Mutating an antibody Fv against a DNA-binding protein from Enterobacteriaceae

The surface this antibody covers runs from the end of one helix, along a loop and onto the next helix, and takes in the nearby amino terminus. It belongs to the target, a DNA-binding protein from Enterobacteriaceae.

Target sequence: MLRQSDINQAFRESILRNSKGYQYLHTRDFVSSLVCRGIHLSYSEANRWIERYQSCFADKTPDHTENRLWILRNMGRVM

Starting antibody: VH: QITLKESGPTLVKPTQTLTLTCTFSGFSERNQIIHGSWIRQPPGKALEWLASINRKDDKYNNPSLKSRLTVTKDTSKNQVVLTMTNMDPVDTATYYCARVAYTFSDKPLLDIWGQGTLVTVSS VL: DIQMTQSPSSLSTSVGDRVTITCRASQDISKFLAWYQQKPGKAPKLLIYAADRLDRGVASRFSGSGSGTDFTFTISSLQPEDVATYFCQQYNNDLLTFGQGTKLEIK

Every complex described here is a computed model, and every binding outcome is a prediction rather than a measurement. Antibody residues are labelled VH or VL and numbered sequentially along each chain; residues without a chain label are the target's.

1. VH Phe104 rests against the target's Leu2, Ile7, Leu41, Glu45 and Trp49, and VL Asp55 hydrogen-bonds to His40. Does a mutant with VH Phe104→Leu and VL Asp55→Ala bind more tightly or more loosely than the starting design? Result: Neither; it is predicted to bind about as well, and the starting design stays. The mutant cannot be placed reliably on the target, so its contacts cannot explain why two smaller side chains are tolerated.

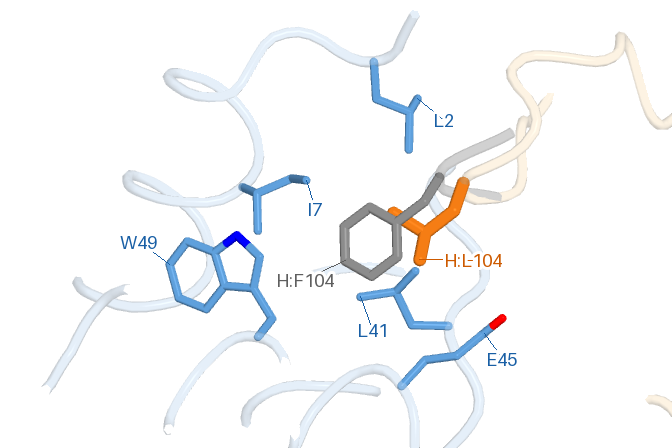
VH Phe104→Leu beside target Leu2, Ile7, Leu41, Glu45 and Trp49, with the old side chain gray, the new one orange and target residues blue. Each close-up shows one of several predicted models, with close polar atoms joined by dashes; the text follows the consensus of the predictions, so the two can differ.

2. VH Gln32 has no lasting contact with the target, and VH Ile33 only grazes Arg37. True or false: would VH Gln32→Tyr with VH Ile33→Leu boost affinity? Result: False; predicted affinity goes down. No dependable binding arrangement emerges, and the effect of the added ring cannot be separated from that of the altered branching next door.

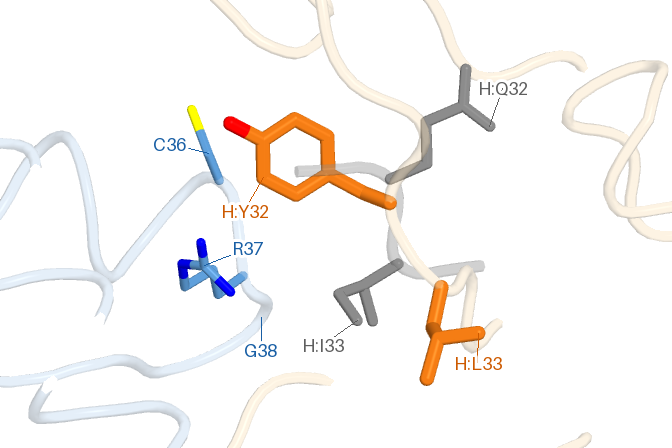
VH Gln32→Tyr and VH Ile33→Leu, overlaid on the earlier design's pose, near target Cys36, Arg37 and Gly38.

3. VH Ile33→Val, made alone, trims one carbon from the side chain that brushes Arg37. Is this mutant likely to gain or lose affinity? Result: It is predicted to lose affinity against the starting design. A shorter side chain may reach Arg37 less well in this setting, but the complex is too uncertain to confirm that.

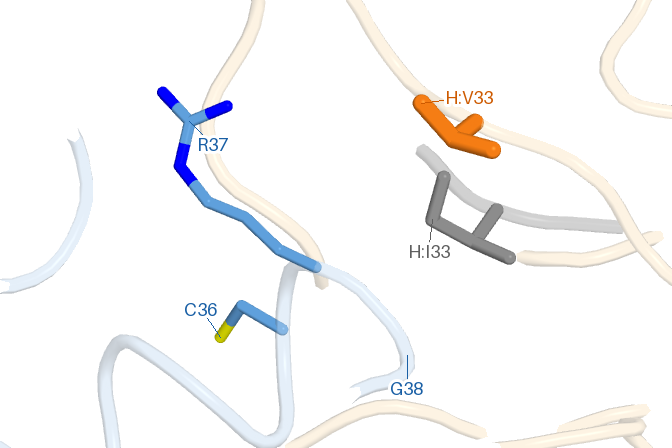
VH Ile33→Val near target Cys36, Arg37 and Gly38.

4. VH Asn31 lies against Cys36 and Arg37 and hydrogen-bonds to the latter, while VL Arg56 leans on Val31 and Tyr43. What is the effect of VH Asn31→Asp with VL Arg56→Leu? Result: Unfavourable; modelled binding suffers, and the starting design remains the best so far. An acid near Arg37 and a leucine near Val31 both look chemically reasonable, and without a trustworthy structure the loss goes unexplained.

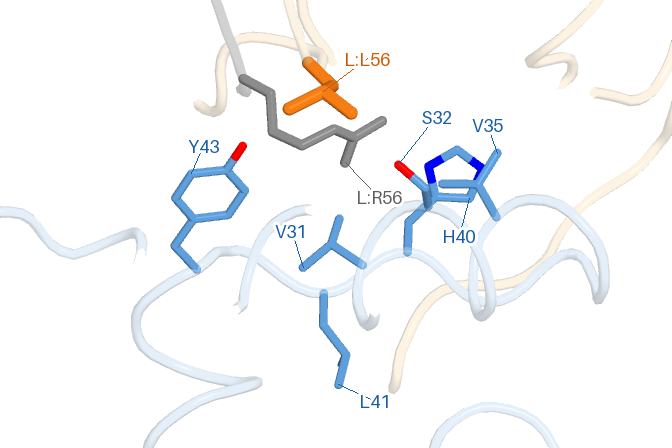
VL Arg56→Leu among target residues including Val31, Val35 and Tyr43.

5. VH Lys56, in CDR-H2, makes no steady contact, while VH Asp111, in CDR-H3, touches and hydrogen-bonds to His40. Do VH Lys56→Asp and VH Asp111→Tyr make binding tighter or looser? Result: Far tighter, by prediction, and both mutations are carried forward. VH Asp56 forms a salt bridge with Arg3, and VH Tyr111 lies against Val35 as well as His40. Elsewhere, VH Arg55 meets Arg3 and pairs with Asp6, and VH Ile2 reaches Cys36, although VH Asp106 and VL Tyr49 lose hydrogen bonds. Better charge matching and broader packing by the ring may both contribute.

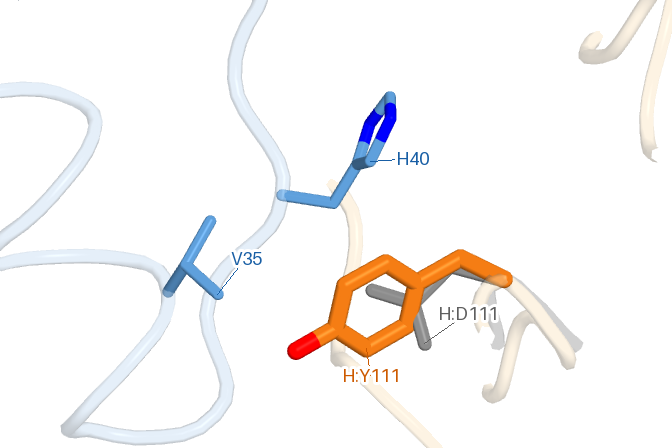
VH Asp111→Tyr beside target Val35 and His40.

6. VH Val100 skims Gly38, and VL Arg53 sits near the similarly charged Arg48. True or false: would VH Val100→Leu with VL Arg53→His raise affinity above that of the best design so far? Result: False; computed affinity falls. VH Leu100 still only skims Gly38, VL His53 has no stable partner, and VH His35 gains contact with Gly38. Removing a likely repulsion ought to help, so these contacts do not account for the decline.

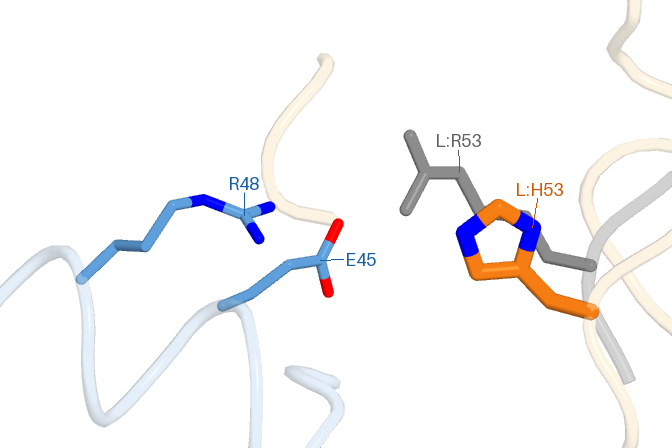
VL Arg53→His near target Glu45 and Arg48.

7. VH Arg55 forms a salt bridge with Asp6 while lying against the positive Arg3, and VL Asp55 hydrogen-bonds to His40. Is affinity likely to rise or fall with VH Arg55→Leu and VL Asp55→Ser? Result: It is predicted to fall steeply. The mutant has no reliable placement, but leucine cannot keep the salt bridge, and serine may be too short for His40. Either change could be responsible.

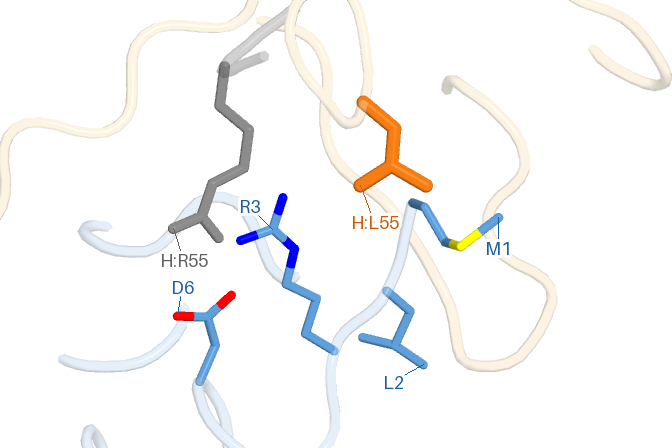
VH Arg55→Leu, overlaid on the earlier design's pose, near target Met1, Leu2, Arg3 and Asp6.

8. In the best design so far, VH Ile33 now presses against Arg37, and VL Asp55 still bonds to His40. How do VH Ile33→Val and VL Asp55→Glu together affect binding? Result: Favourably; predicted binding improves, and both are kept. VH Val33 retains the Arg37 contact and adds a backbone-to-backbone hydrogen bond with Cys36, while VL Glu55 preserves the bond to His40. Valine may let CDR-H1 settle closer, and glutamate may reach its partner more easily. The same valine was unfavourable in mutant 3, so either its effect depends on the surrounding design or the glutamate outweighs it.

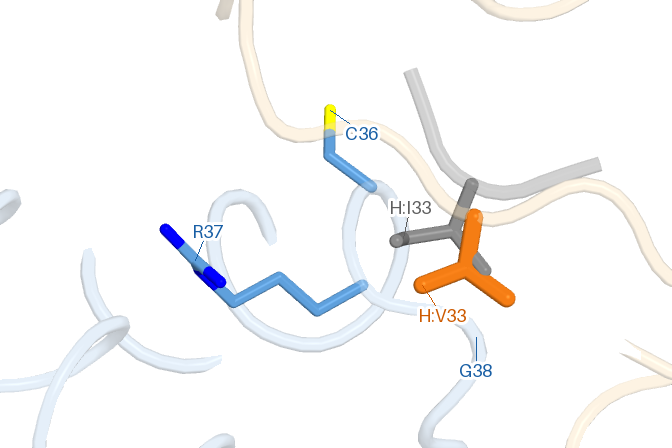
VH Ile33→Val beside target Cys36, Arg37 and Gly38.

9. VH Glu29 touches and hydrogen-bonds to Ser33 but lies near the negative Glu13, and VH Asn31 now only brushes Glu13, Cys36 and Arg37. Is binding tighter or looser with VH Glu29→Arg and VH Asn31→Trp? Result: Neither; it is predicted to be about the same, and the pair is not adopted. VH Arg29 keeps the Ser33 bond and touches Cys36. VH Trp31 bonds to Glu13 and spreads over Ser33, Cys36 and Arg37, while VH Ile2 leaves Cys36. The added contacts may merely offset the cost of rearrangement.

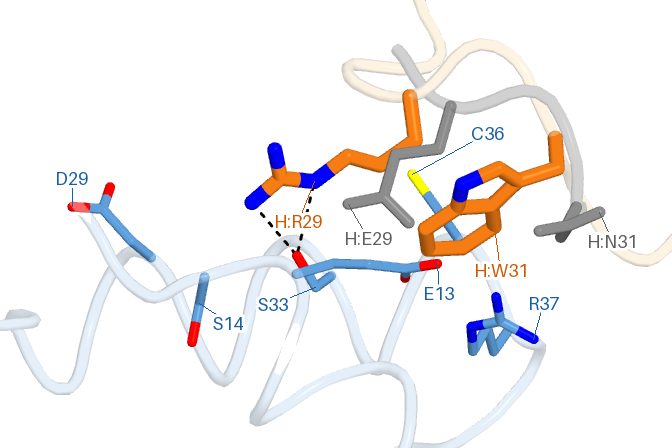
VH Glu29→Arg and VH Asn31→Trp among target residues including Glu13, Ser33, Cys36 and Arg37.

10. VH Leu109, in CDR-H3, sits against His40. True or false: would VH Leu109→Thr boost affinity? Result: False; predicted affinity drops sharply. No convincing complex emerges, but the change is a single one, so the loss belongs to this position. The shorter, more polar threonine probably cannot supply the nonpolar surface that leucine offers the histidine ring.

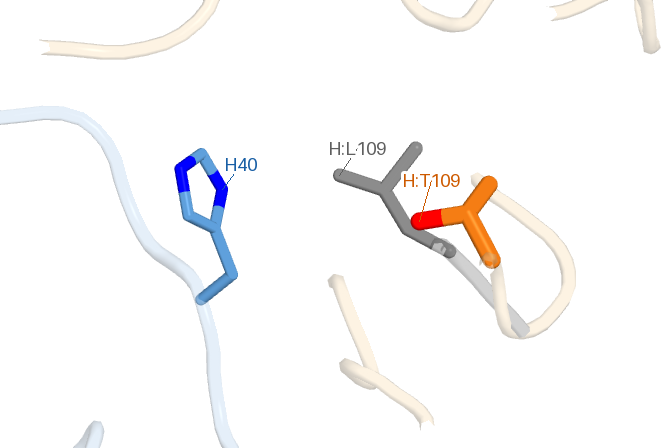
VH Leu109→Thr beside target His40.

11. VH Ala101 fits against Gly38, Ile39 and His40, and VH Tyr111 covers Val35 and His40. Is a mutant with VH Ala101→Ile and VH Tyr111→Met likely to gain or lose affinity? Result: It is expected to lose a great deal. VH Ile101 touches the same residues, but VH Met111 misses Val35. VH Leu109 also parts from His40, and VH Tyr102 from Leu2. Extra bulk against the target's loop, loss of the ring, or both may unseat CDR-H3.

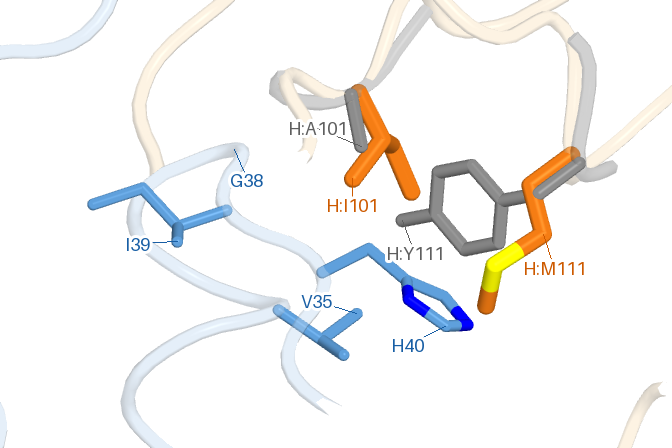
VH Ala101→Ile and VH Tyr111→Met beside target Val35, Gly38, Ile39 and His40.

12. VH Asp106 contacts Met1 and Leu2 and hydrogen-bonds to the Leu2 backbone. What does VH Asp106→Tyr do to binding? Result: The effect is unfavourable; computed binding weakens. Tyrosine still touches both residues but loses the hydrogen bond, and VH Tyr102 loses its hold on Met1. The target's amino terminus seems to suit a compact hydrogen-bond acceptor better than a large ring.

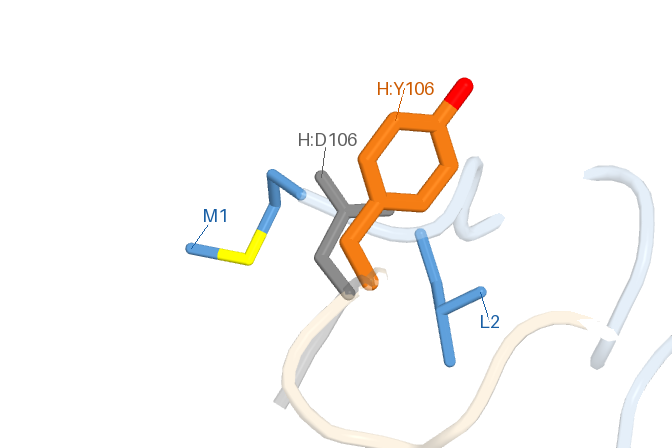
VH Asp106→Tyr beside target Met1 and Leu2.

13. VH Val33 lies against Arg37 and shares a backbone hydrogen bond with Cys36. Does VH Val33→Gln bind more tightly or more loosely than the best design so far? Result: More loosely, according to the prediction. Glutamine keeps both interactions, and VH Glu29 gains a salt bridge with Arg37, but VH Ile2 leaves Cys36 and VH Arg55 shifts from Arg3 to Met1. The longer polar side chain may disturb the fit, though these mixed changes give no clear cause.

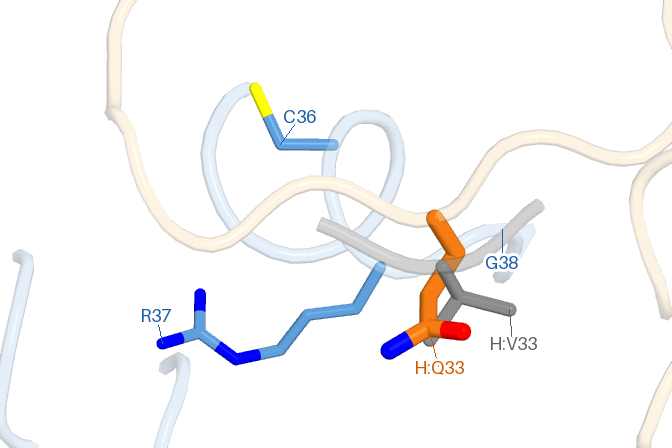
VH Val33→Gln near target Cys36, Arg37 and Gly38.

14. VH His35, in CDR-H1, makes no consistent contact with the target. True or false: would VH His35→Gln increase affinity? Result: True; predicted affinity goes up, and this mutant becomes the best design so far. VH Gln35 hydrogen-bonds to the backbone of Gly38, while VH Arg55 no longer rests on Arg3. A flexible amide can probably meet the loop's backbone at an angle that the rigid histidine ring cannot.

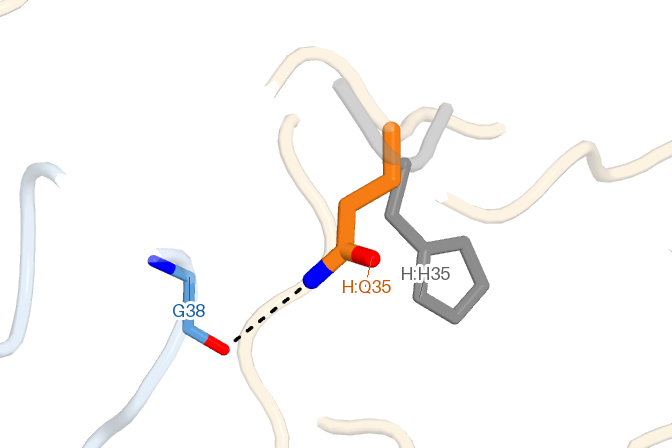
VH His35→Gln beside target Gly38.

15. VH Tyr102 pairs its backbone with those of Gly38 and His40. How does VH Tyr102→Leu affect binding? Result: The effect is neutral; modelled binding is essentially unaltered, and tyrosine stays. Leucine keeps the backbone bonds and touches Met1 and Leu2, while VH Ile2 loses Cys36. This position appears to work chiefly through its main chain, which both residues provide.

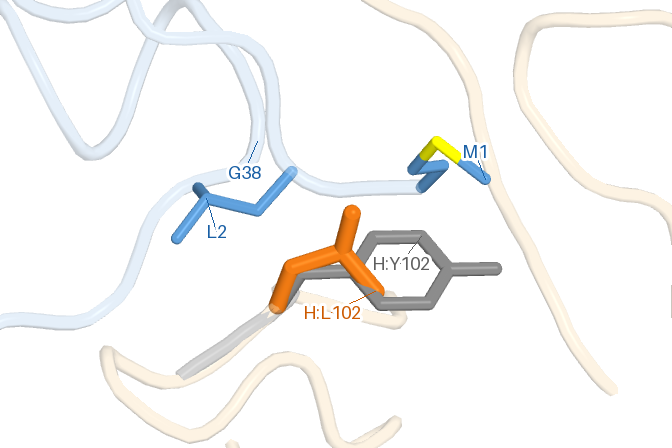
VH Tyr102→Leu near target Met1, Leu2 and Gly38.

16. VH Val33→Asp puts an acid where valine touches Arg37 and bonds through its backbone to Cys36. Is a gain or a loss of affinity likely? Result: A large loss is predicted. VH Asp33 forms a salt bridge with Arg37, but it also lies near the negative Asp6, and the backbone bond is gone. Repulsion and the cost of stripping water from a charge probably outweigh the new pairing.

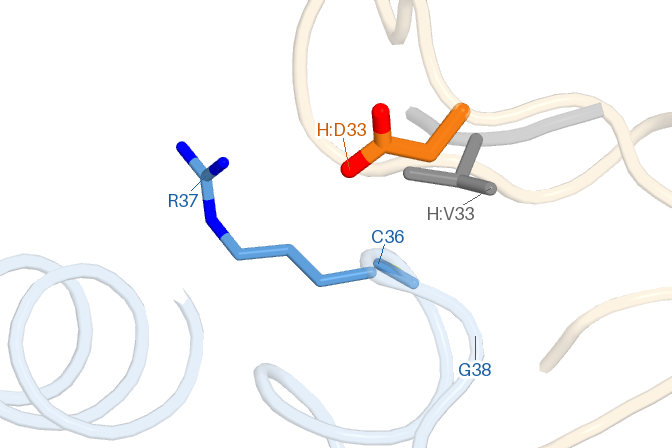
VH Val33→Asp near target Cys36, Arg37 and Gly38.

17. VH Gln32 just reaches Cys36, and VH Asp106 holds Met1 and Leu2, bonding to the latter's backbone. What is the effect of VH Gln32→Phe with VH Asp106→Ile? Result: Strongly unfavourable; predicted binding suffers badly. VH Phe32 settles on Cys36, but VH Ile2 and VH Phe27 both lose that residue, and VH Ile2 loses Val35 too. VH Ile106 keeps only Met1. The ring may displace existing packing, and isoleucine's side chain cannot hydrogen-bond, but their shares of the loss are unknown.

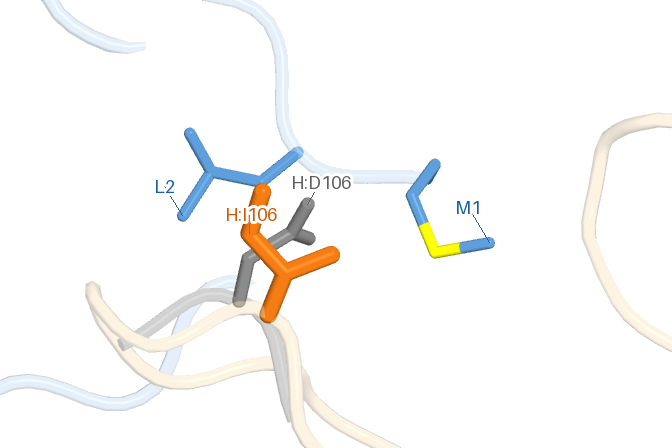
VH Asp106→Ile beside target Met1 and Leu2.

18. VH Ala101 nestles against Ile39 and His40. Does VH Ala101→Tyr make binding tighter or looser? Result: Far looser, as modelled, so alanine stays. Tyrosine touches Val35, Gly38 and His40 but not Ile39. VH Tyr102 and VH Asp106 pick up Arg3, while VH Ile2 and VH Phe27 come away from Cys36. The ring probably needs more room than this site offers and shifts the antibody, a reading that also fits the isoleucine in mutant 11.

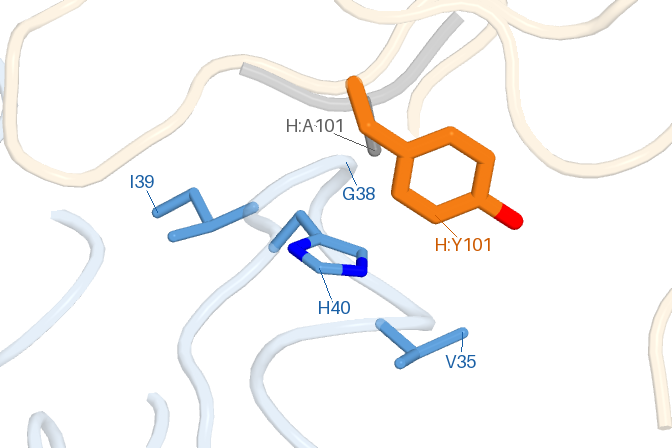
VH Ala101→Tyr beside target Val35, Gly38, Ile39 and His40.

The best design overall is mutant 14, which is predicted to bind far better than the start. It carries VH Ile33→Val, VH His35→Gln, VH Lys56→Asp, VH Asp111→Tyr and VL Asp55→Glu.

Final sequence: VH: QITLKESGPTLVKPTQTLTLTCTFSGFSERNQVIQGSWIRQPPGKALEWLASINRDDDKYNNPSLKSRLTVTKDTSKNQVVLTMTNMDPVDTATYYCARVAYTFSDKPLLYIWGQGTLVTVSS VL: DIQMTQSPSSLSTSVGDRVTITCRASQDISKFLAWYQQKPGKAPKLLIYAADRLERGVASRFSGSGSGTDFTFTISSLQPEDVATYFCQQYNNDLLTFGQGTKLEIK

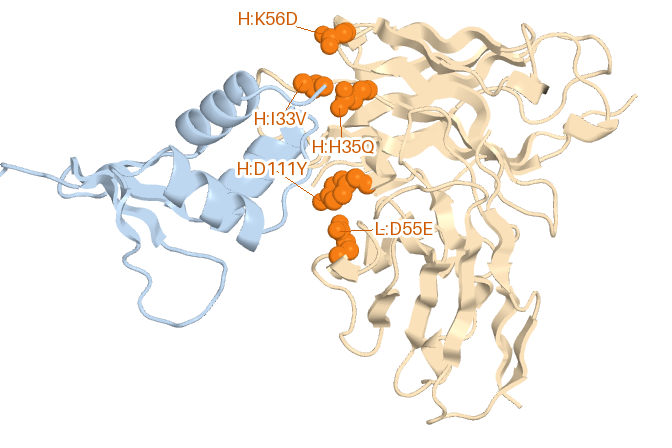
The whole final complex, with the target pale blue, the antibody pale orange and the side chains that differ from the start as orange spheres.

The predictions favour a binder that fits closely along the target from Val35 to His40. Much of that grip is on the target's backbone: VH Val33 bonds to Cys36, VH Gln35 to Gly38, VH Arg99 to Val35 and Cys36, and VH Tyr102 to Gly38 and His40. Single mutations support glutamine at VH 35, a small residue at VH 101 and nonpolar leucine at VH 109, while VH 102 accepts tyrosine or leucine. Around His40, the favoured design also has an aromatic ring at VH 111 and glutamate at VL 55, though each was tested only alongside another change.

Near the target's amino terminus, the predictions favour aspartate at VH 106, which bonds to the Leu2 backbone. Paired mutations are consistent with keeping arginine at VH 55, facing Asp6, and aspartate at VH 56, although the latter's salt bridge with Arg3 is not among the final contacts.

They disfavour bulk at VH 101, threonine at VH 109, large hydrophobic replacements at VH 106, and glutamine or aspartate in place of valine at VH 33. Both mutants with a ring at VH 32 also fare poorly, though neither isolates it. On this surface, a new salt bridge or added packing does not by itself raise predicted affinity, so each is best weighed against the contacts it disturbs.